# Side-chain replacements in a minibinder against an Ail/Lom barrel

The starting design is a 94-residue helical minibinder that lays its second and third helices across the strands of its target, an Ail/Lom family outer membrane beta-barrel protein from Escherichia coli. All structures and binding effects here are computed, not measured.

Target sequence: MKISGFIAGFYFTGMSFFPVMSWAAKGEHTLSQGYVWLHVSGLKNFVKNRSDYNRMALEQVVNDGFHSRENDNGGFSNYVGNDKPLQGINVRYRYEITDKLGVMSSFTWVRSKTSAKSIADIHPAGAGEATSHVSARTDIIASYRSFLAGPVWRVNEYASLYAMAGAGMTKFSADLKISKNIKGSKCEPLGDKRYSKSKISFAGAVGGQFNLNETVVIDVTYEYSGYGQWHASGFGAGIGFKF

Starting design: MTLEELKKLKDKMLKHNDKLKDAIKSKKAPKKEVLFSFLRTIFAQLIVFAALDDDDDDDDDDDKKDEKAKRKLKILNKIQIELLLEYMKTQKKN

Folding the sequences together gives this model.
């Protein structure tokens, strides 16, 4: 019984006596595209720091714009969205130099968006006057791109393993928007501010490619990038085409 | 790139891949055409990502734009998988 041992990965070690070895081919090219899920360990803290910055900026706008001392901390509300894993795609190219050894390159692009919002209630000094709300919203976009290359080793007719290294670029963008909403009136923008930071780090990936037949392959990968306080790791799975 | 342009790109890829999928089922699709369709769909997904990553300061609802673009990515990914799986079915040994 020839089950698609591609999924298990270890089943193929005993299959080398079959003439199906024509799947291992010097000179073949493989193009694959996969889905990548990447968790960033420092993103939650970045979102929290931007939320705290939003609150302080909102307090300054309220104090400067309204000359009120009644806003000592009453009426502030914070909302912080959950951090999300970065999601996206990879694109990979493989060339088989010999029947057992090849080279592989990879491009990964993943992205996530998260929001943080703070609301302040402004109570005019005079009784009976309309309450207004001043809100600060920060949209935080995290994106990661990588470019990797490295060797790939064919274990048998059905399975190959690889290790790649290269560089990854992470970019965090925060766009702060402050607006005022008076009951019964349109929301009025009071200002915005953008902050962006990017960093280039080491990136690496390991994984395997598994033949479904002579032309279609499955790619499974683990990718890691960063060091110290910031690092990212995740998995991907994709489908490829030999030609 | 606008949301309308992204929709046109997605619709164009859907039309191309539907025609190629019919040719694959009839065993009339050359391997080169399957490869080129795979490449075109990859580039379409990269274009969608580039449009999201441009850091435009549009005042419109960016959450709605982001969600619509993610749906287009999922559609493009699905047609790509369907294309290769259909091709694999026609390559079985007899």
């Amino acid at each position: 019984m020839k089950i698609s041992g591609f999924i298990a990965g270890f089943y193929f070690t005993g299959m080398s006596f079959f003439p199906v070895m024509s799947w291992a081919a010097k000179g073949e090219h493989t193009l694959s595209q996969g889905y990548v899920w990447l968790h960033v360990s420092g993103l939650k803290n970045f979102v929290k720091n931007r939320s705290d910055y939003n609150r302080m900026a909102l307090e300054q706008v309220v104090n400067d714009g309204f000359h009120s001392r009644e806003n000592d901390n009453g009426g502030f509300s914070n909302y912080v969205g959950n951090d999300k894993p970065l999601q996206g795609i990879n694109v990979r190219y493989r060339y088989e130099i010999t029947d057992k050894l090849g080279v592989m390159s990879s491009f990964t692009w993943v992205r996530s968006k998260t929001s943080a919002k703070s609301i302040a209630d402004i109570h005019p000094a005079g009784a009976g006057e309309a309450t207004s709300h001043v809100s600060a919203r920060t949209d935080i976009i995290a994106s990661y791109r990588s470019f990797l290359a490295g060797p790939v080793w064919r274990v048998n007719e059905y399975a190959s393993l690889y290790a790649m290294a290269g560089a990854g670029m992470t970019k965090f963008s925060a766009d702060l928007k402050i607006s005022k909403n008076i009951k019964g009136s349109k929301c009025e923008p009071l200002g915005d501010k953008r902050y962006s930071k990017s960093k280039i780090s080491f990136a690496g990936a390991v994984g395997g490619q598994f033949n479904l037949n002579e032309t279609v392959v499955i790619d499974v990968t683990y990718e890691y990038s960063g060091y110290g306080q910031w690092h990212a790791s995740g998995f991907g799975a994709g489908i490829g085409f030999k030609f | 790139m606008t949301l309308e342009e992204l929709k046109k790109l997605k619709d164009k890829m859907l039309k191309h891949n539907d025609k190629l999928k019919d040719a694959i089922k009839s065993k009339k699709a050359p391997k080169k055409e399957v490869l080129f369709s795979f490449l075109r769909t990859i580039f379409a997904q990269l274009i969608v990502f580039a449009a999201l990553d441009d850091d435009d300061d549009d005042d419109d609802d960016d959450d709605k734009k982001d969600e619509k673009a993610k749906r287009k990515l999922k559609i493009l990914n699905k047609i790509q998988i369907e294309l290769l799986l259909e091709y694999m079915k026609t390559q079985k040994k007899n």

Residues belong to the binder unless marked as the target's. Helix 2 covers a largely hydrophobic strip running from target Phe241 past Leu31 to Trp109. An aspartate-rich stretch meets the target's basic side chains, and the end of helix 3 rests near target Leu212 and Val216.

Each variant is compared with its parent, the best design so far.

## Valine in place of Ile81

Could this replacement weaken the interaction with the target?

Prediction: Unlikely; binding should stay similar. On helix 3, isoleucine only grazes target Ile239, while the smaller valine settles against it, as does Phe38. These contacts bring no clear advantage, so the parent stays.

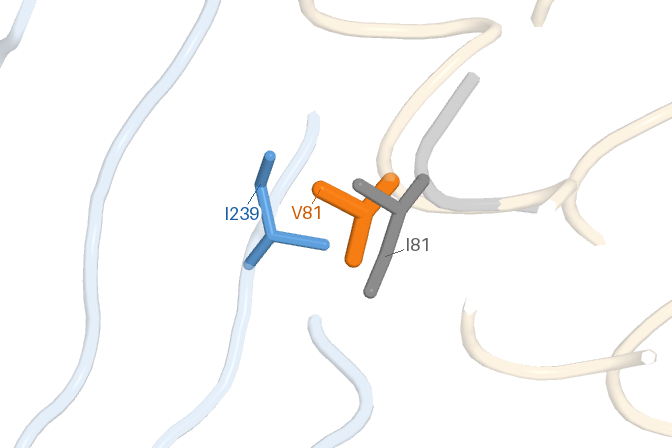
Valine (orange) in place of Ile81 (gray), beside target Ile239 (blue). The close-ups each come from a single predicted structure, whose polar contacts are dashed; the discussion ignores those that don't recur across predictions.

## Leucine in place of Phe49

Should we expect leucine here to leave binding intact, or change it?

Prediction: Change it, for the better. On helix 2, leucine keeps phenylalanine's contacts with target Trp109 and Arg111 but exchanges target Gly88 and Val110 for Ile89. Gln45 also reaches target Ile89, and Phe38 moves from target Phe241 to Gln33 and Ile239. The smaller hydrophobic side chain may let the helix seat better. This variant becomes the parent.

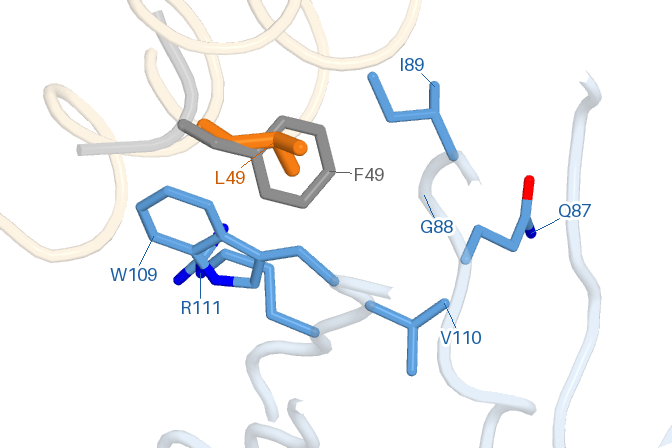
Leucine in place of Phe49, with target Gly88, Ile89, Trp109 and Arg111.

## Isoleucine in place of Lys21, lysine in place of Asp22

Do these replacements damage binding?

Prediction: They don't; modelled binding improves. Neither helix 1 position has a lasting target contact before or after, so contacts cannot explain the gain, and neither replacement earns the credit alone. Both carry forward into the new parent.

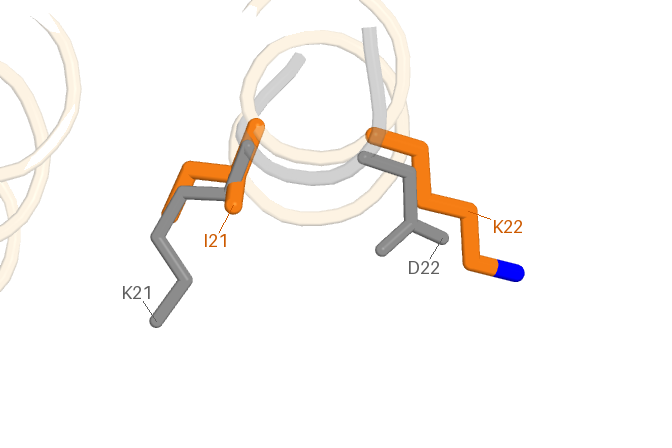
Isoleucine in place of Lys21 and lysine in place of Asp22, with no target residue nearby.

## Lysine in place of Asp62, alanine in place of Lys78

After these helix 3 replacements, does the binder bind more or less avidly?

Prediction: Less avidly, it seems. Lys62 turns a like-charge pairing with target Asp139 into a salt bridge, but lies against the positive target Lys113. Position 78 stays off the interface, while Lys31 loses its hydrogen bond to the backbone of target Lys242. The parent is kept.

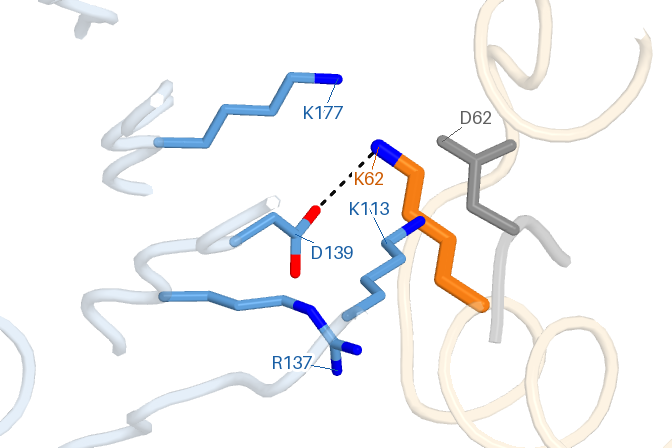
Lysine in place of Asp62, with target Lys113, Arg137, Asp139 and Lys177.

## Tyrosine in place of Leu49

Is this variant a gain, a loss or neutral for binding?

Prediction: A loss. Tyrosine keeps target Trp109 but leaves target Ile89 for Gly88 and Arg111. The binder shifts, and Gln45 also loses target Ile89, suggesting that the bulky ring undoes the seating leucine allows. Leucine stays.

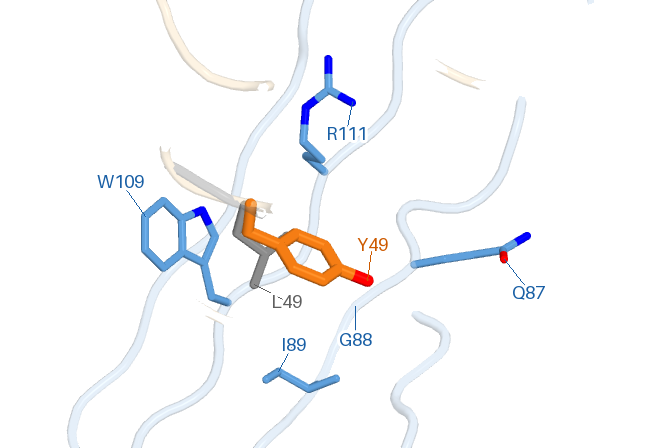
Tyrosine in place of Leu49, with target Gly88, Ile89, Trp109 and Arg111.

## Aspartate in place of Lys92

Is this variant likely to gain or lose affinity?

Prediction: Likely to lose affinity. In the terminal loop, lysine brushes target Leu212 and Asn213, whereas aspartate holds no stable contact. The Lys31 hydrogen bond also disappears, so the effect may be indirect. The parent stands.

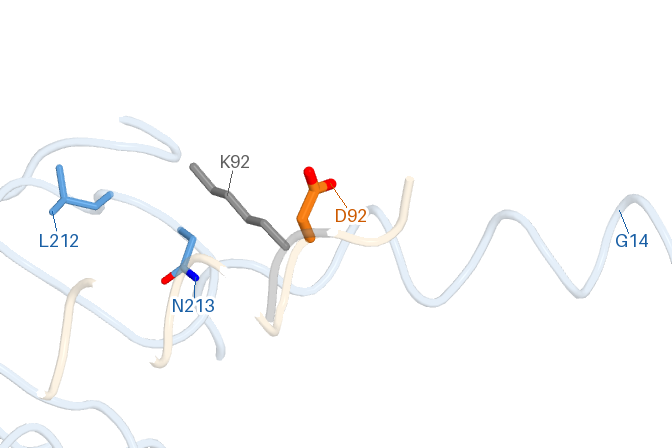
Aspartate in place of Lys92, with target Leu212 and Asn213.

## Asparagine in place of Gln45, leucine in place of Asp59

Could this pair weaken the interaction?

Prediction: Yes, it likely weakens it greatly. On helix 2, the shorter asparagine keeps the hydrogen bond to target Gln33 but no longer packs against target Ile89. Lys74 also loses target Tyr35. Loop position 59 has no persistent contact either way, making the shortened amide the likelier, though unproven, cause. Neither is kept.

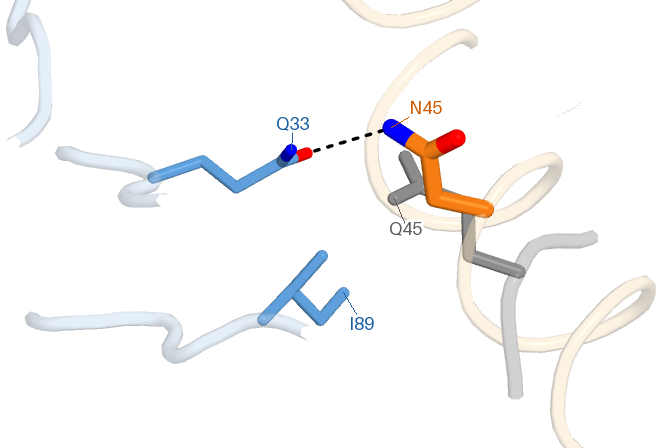
Asparagine in place of Gln45, with target Gln33 and Ile89.

## Tyrosine in place of Leu49, lysine in place of Met88

Should we expect this pair to leave binding intact, or change it?

Prediction: Change it, much for the worse. Tyrosine again gives up target Ile89. On helix 3, Lys88 loses target Asn213 and brings a charge beside the hydrophobic target Leu212 and Val216, which may add to tyrosine's cost. The parent stays.

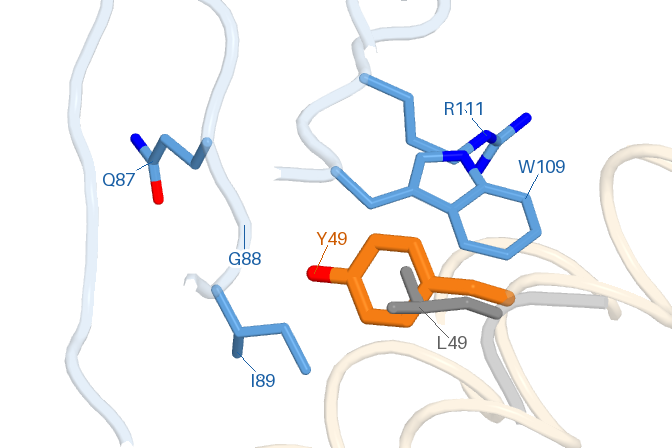
Tyrosine in place of Leu49, near target Gly88, Ile89, Trp109 and Arg111.

## Tyrosine in place of Leu49, glutamate in place of Asp53

Do these helix 2 replacements damage binding?

Prediction: They do; modelled binding suffers badly. The binder shifts and tyrosine loses target Ile89. Glutamate stays against target Trp109 but trades salt bridges with target Arg111 and Arg145 for a hydrogen bond to target Ser143. Losing neighbouring anchors together may explain the large drop. Both are discarded.

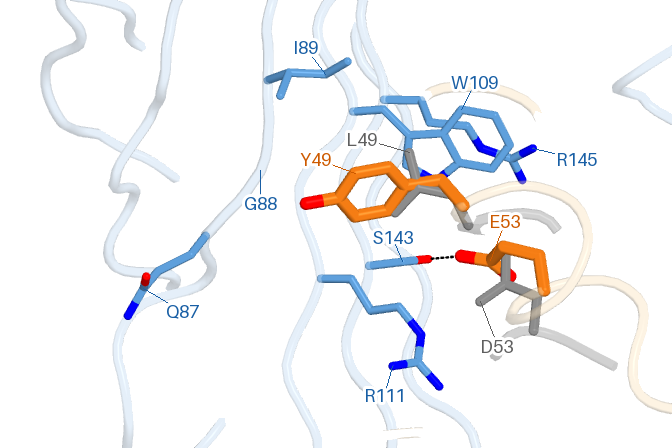
Tyrosine in place of Leu49 and glutamate in place of Asp53, with target Ile89, Trp109, Arg111, Ser143 and Arg145.

## Alanine in place of Lys78, lysine in place of Met88

With this pair, does the binder bind more or less avidly?

Prediction: Less avidly, it seems. Position 78 remains off the interface, and Lys88 keeps methionine's neighbours, target Leu212, Asn213 and Val216. A charge may suit that patch poorly, but Ala78 could contribute, and the Lys31 hydrogen bond is lost too. The parent stands.

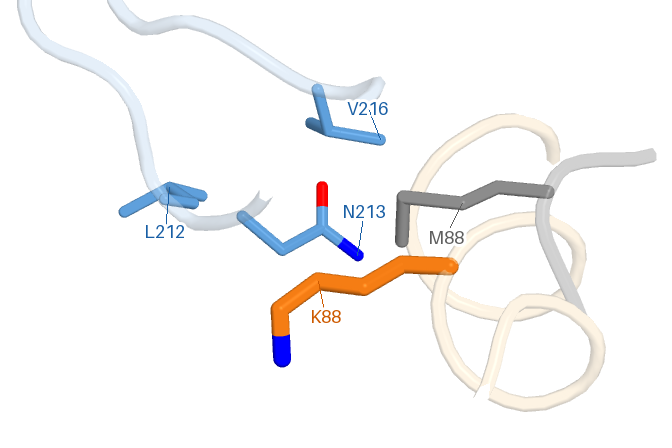
Lysine in place of Met88, with target Leu212, Asn213 and Val216.

## Tyrosine in place of Leu49, glutamate in place of Asp66

Is this pair a gain, a loss or neutral for binding?

Prediction: A loss. On helix 3, glutamate preserves the salt bridge to target Arg111. Tyrosine retains target Ile89 this time, so that contact alone is not enough. As in the earlier tyrosine variants, Phe38 moves from target Ile239 to Phe241, hinting that the ring reseats the helix. Neither is adopted.

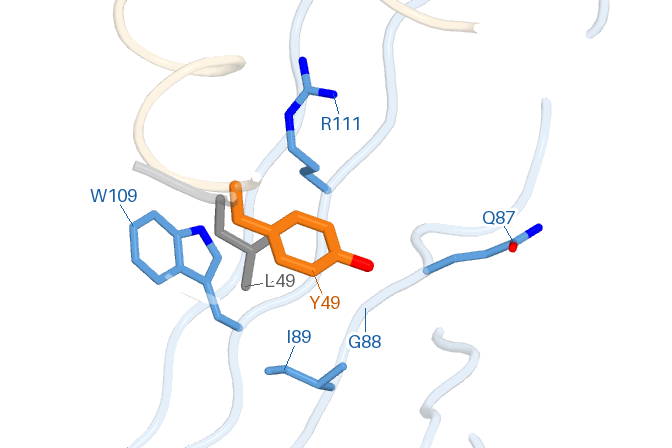
Tyrosine in place of Leu49, beside target Gly88, Ile89, Trp109 and Arg111.

## Leucine in place of Asp59, valine in place of Ile81

Is this variant likely to gain or lose affinity?

Prediction: Likely neither; affinity probably holds. Loop position 59 now just reaches target Lys177, and valine, like isoleucine, only skims target Ile239. Both positions look peripheral, and the parent stays.

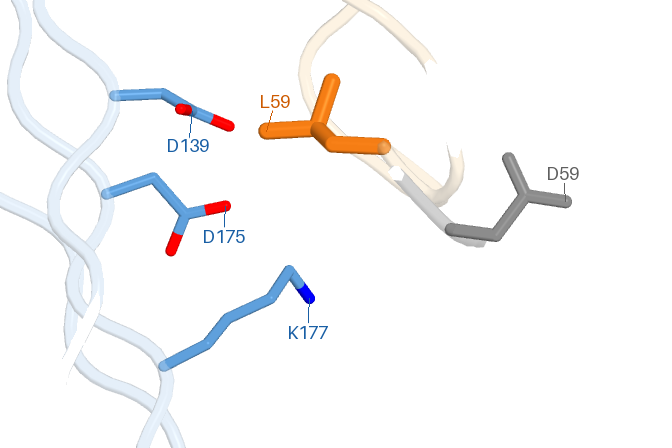
Leucine in place of Asp59, with the parent overlaid on the new pose, near target Asp139, Asp175 and Lys177.

## Isoleucine in place of Lys89, aspartate in place of Lys92

Could these replacements weaken the interaction?

Prediction: Unlikely; binding should stay similar. Position 89, on helix 3, has no lasting contact either way, while Asp92 keeps only a faint touch on target Asn213. Isoleucine may offset the cost of aspartate alone, but the contacts do not show how. The parent is retained.

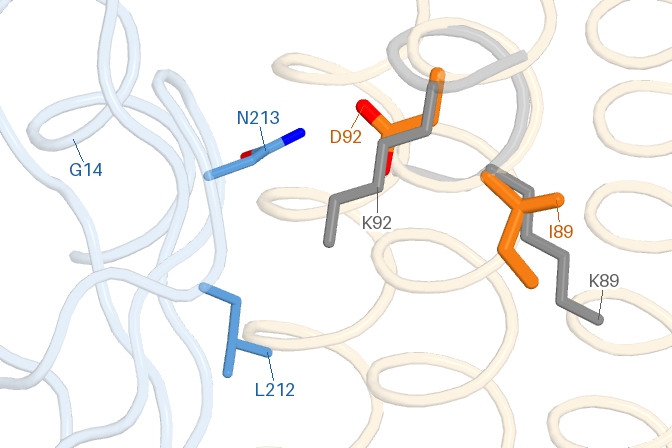
Isoleucine in place of Lys89 and aspartate in place of Lys92, with target Leu212 and Asn213.

## Lysine in place of Asp18

Should we expect this charge reversal to leave binding intact, or change it?

Prediction: Change it, for the worse. Neither side chain engages the target from helix 1, yet Asp66 loses its salt bridge to target Arg111, Leu85 leaves target Ile239 and the Lys31 hydrogen bond goes. New backbone hydrogen bonds elsewhere apparently do not offset this indirect effect. Aspartate stays.

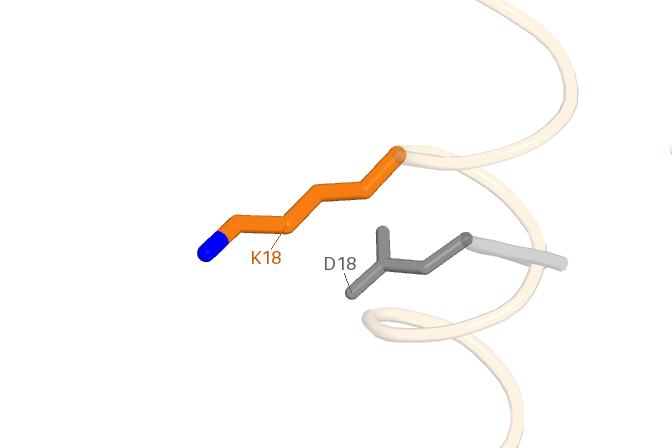
Lysine in place of Asp18, with no target residue nearby.

## Lysine in place of Met88, glutamate in place of Gln91

Do these helix 3 replacements damage binding?

Prediction: They do; modelled binding suffers. Lysine again occupies methionine's largely hydrophobic patch. Glutamate turns a light touch on target Thr215 into a hydrogen bond, but sits near the negative target Glu214. Either charge could be responsible, and the Lys31 hydrogen bond is again missing. Neither is kept.

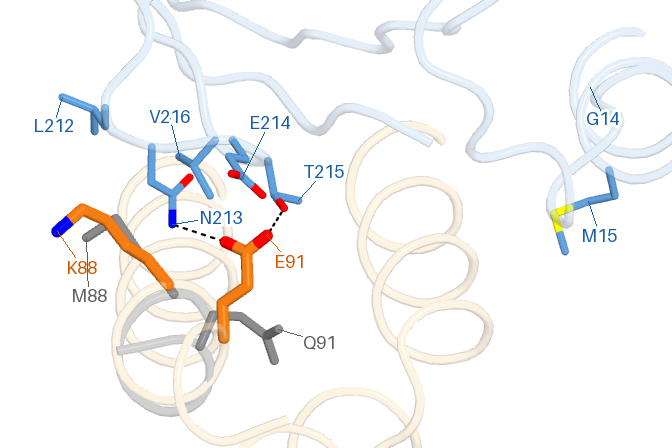
Lysine in place of Met88 and glutamate in place of Gln91, with target Leu212, Glu214, Thr215 and Val216.

## Lysine in place of Asp62

After this replacement alone, does the binder bind more or less avidly?

Prediction: Apparently neither; binding looks unchanged. Aspartate sits near target Asp139, whereas lysine rests on target Lys113 near Lys177, perhaps swapping one repulsion for another. The earlier paired loss therefore points to Ala78 or the combination. The parent stands.

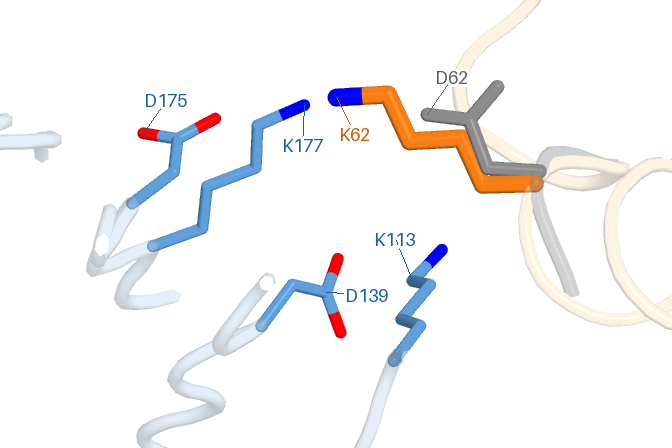
Lysine in place of Asp62, with target Lys113, Asp139, Asp175 and Lys177.

## Glutamate in place of Asp53

Is this variant a gain, a loss or neutral for binding?

Prediction: Neutral. The longer acid keeps target Trp109, and its hydrogen bond to target Ser143 may compensate for the lost salt bridges to target Arg111 and Arg145. The trade seems tolerable beside Leu49 but costly beside Tyr49. Aspartate is retained.

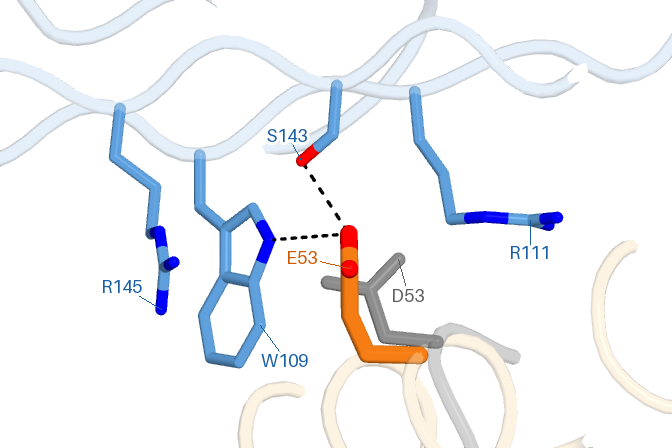
Glutamate in place of Asp53, with target Trp109, Arg111, Ser143 and Arg145.

## What the predictions favor

The best design has leucine in place of Phe49, isoleucine in place of Lys21 and lysine in place of Asp22. It is predicted to bind far better than the start, with a confidently modelled interface.

Final design: MTLEELKKLKDKMLKHNDKLIKAIKSKKAPKKEVLFSFLRTIFAQLIVLAALDDDDDDDDDDDKKDEKAKRKLKILNKIQIELLLEYMKTQKKN

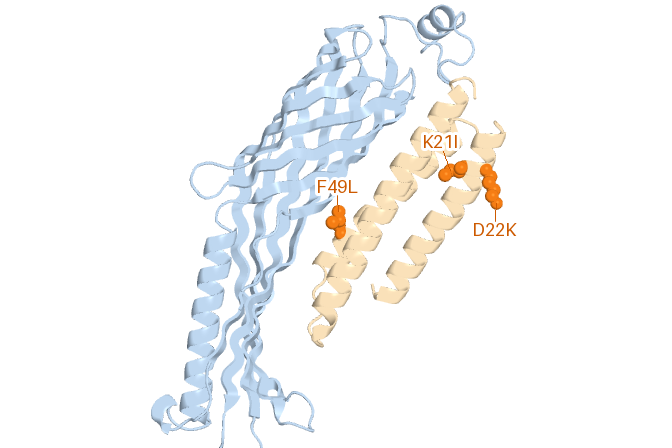
The final complex, with the target pale blue, the binder pale orange and the side chains that differ from the start as orange spheres.

The predictions favor a hydrophobic face along the barrel: Val34, Leu35, Phe38, Leu39, Ile42, Leu46 and Leu49 on helix 2, supported by Leu73, Leu84, Leu85, Tyr87 and Met88 on helix 3. Position 49 does better with leucine than with either aromatic ring tried. Away from the interface, Ile21 and Lys22 are favored as a pair.

Among polar contacts, they favor an amide at 45 long enough to reach both target Gln33 and Ile89, and acids at 53, 63 and 66 near the target's arginines. The Lys31 hydrogen bond to target Lys242 also looks worth preserving, since every variant that loses it fares worse.

They disfavor tyrosine at 49, lysine at 18 and aspartate alone at 92. Asparagine at 45, alanine at 78 and lysine at 88 also look best avoided, though that evidence comes only from paired replacements.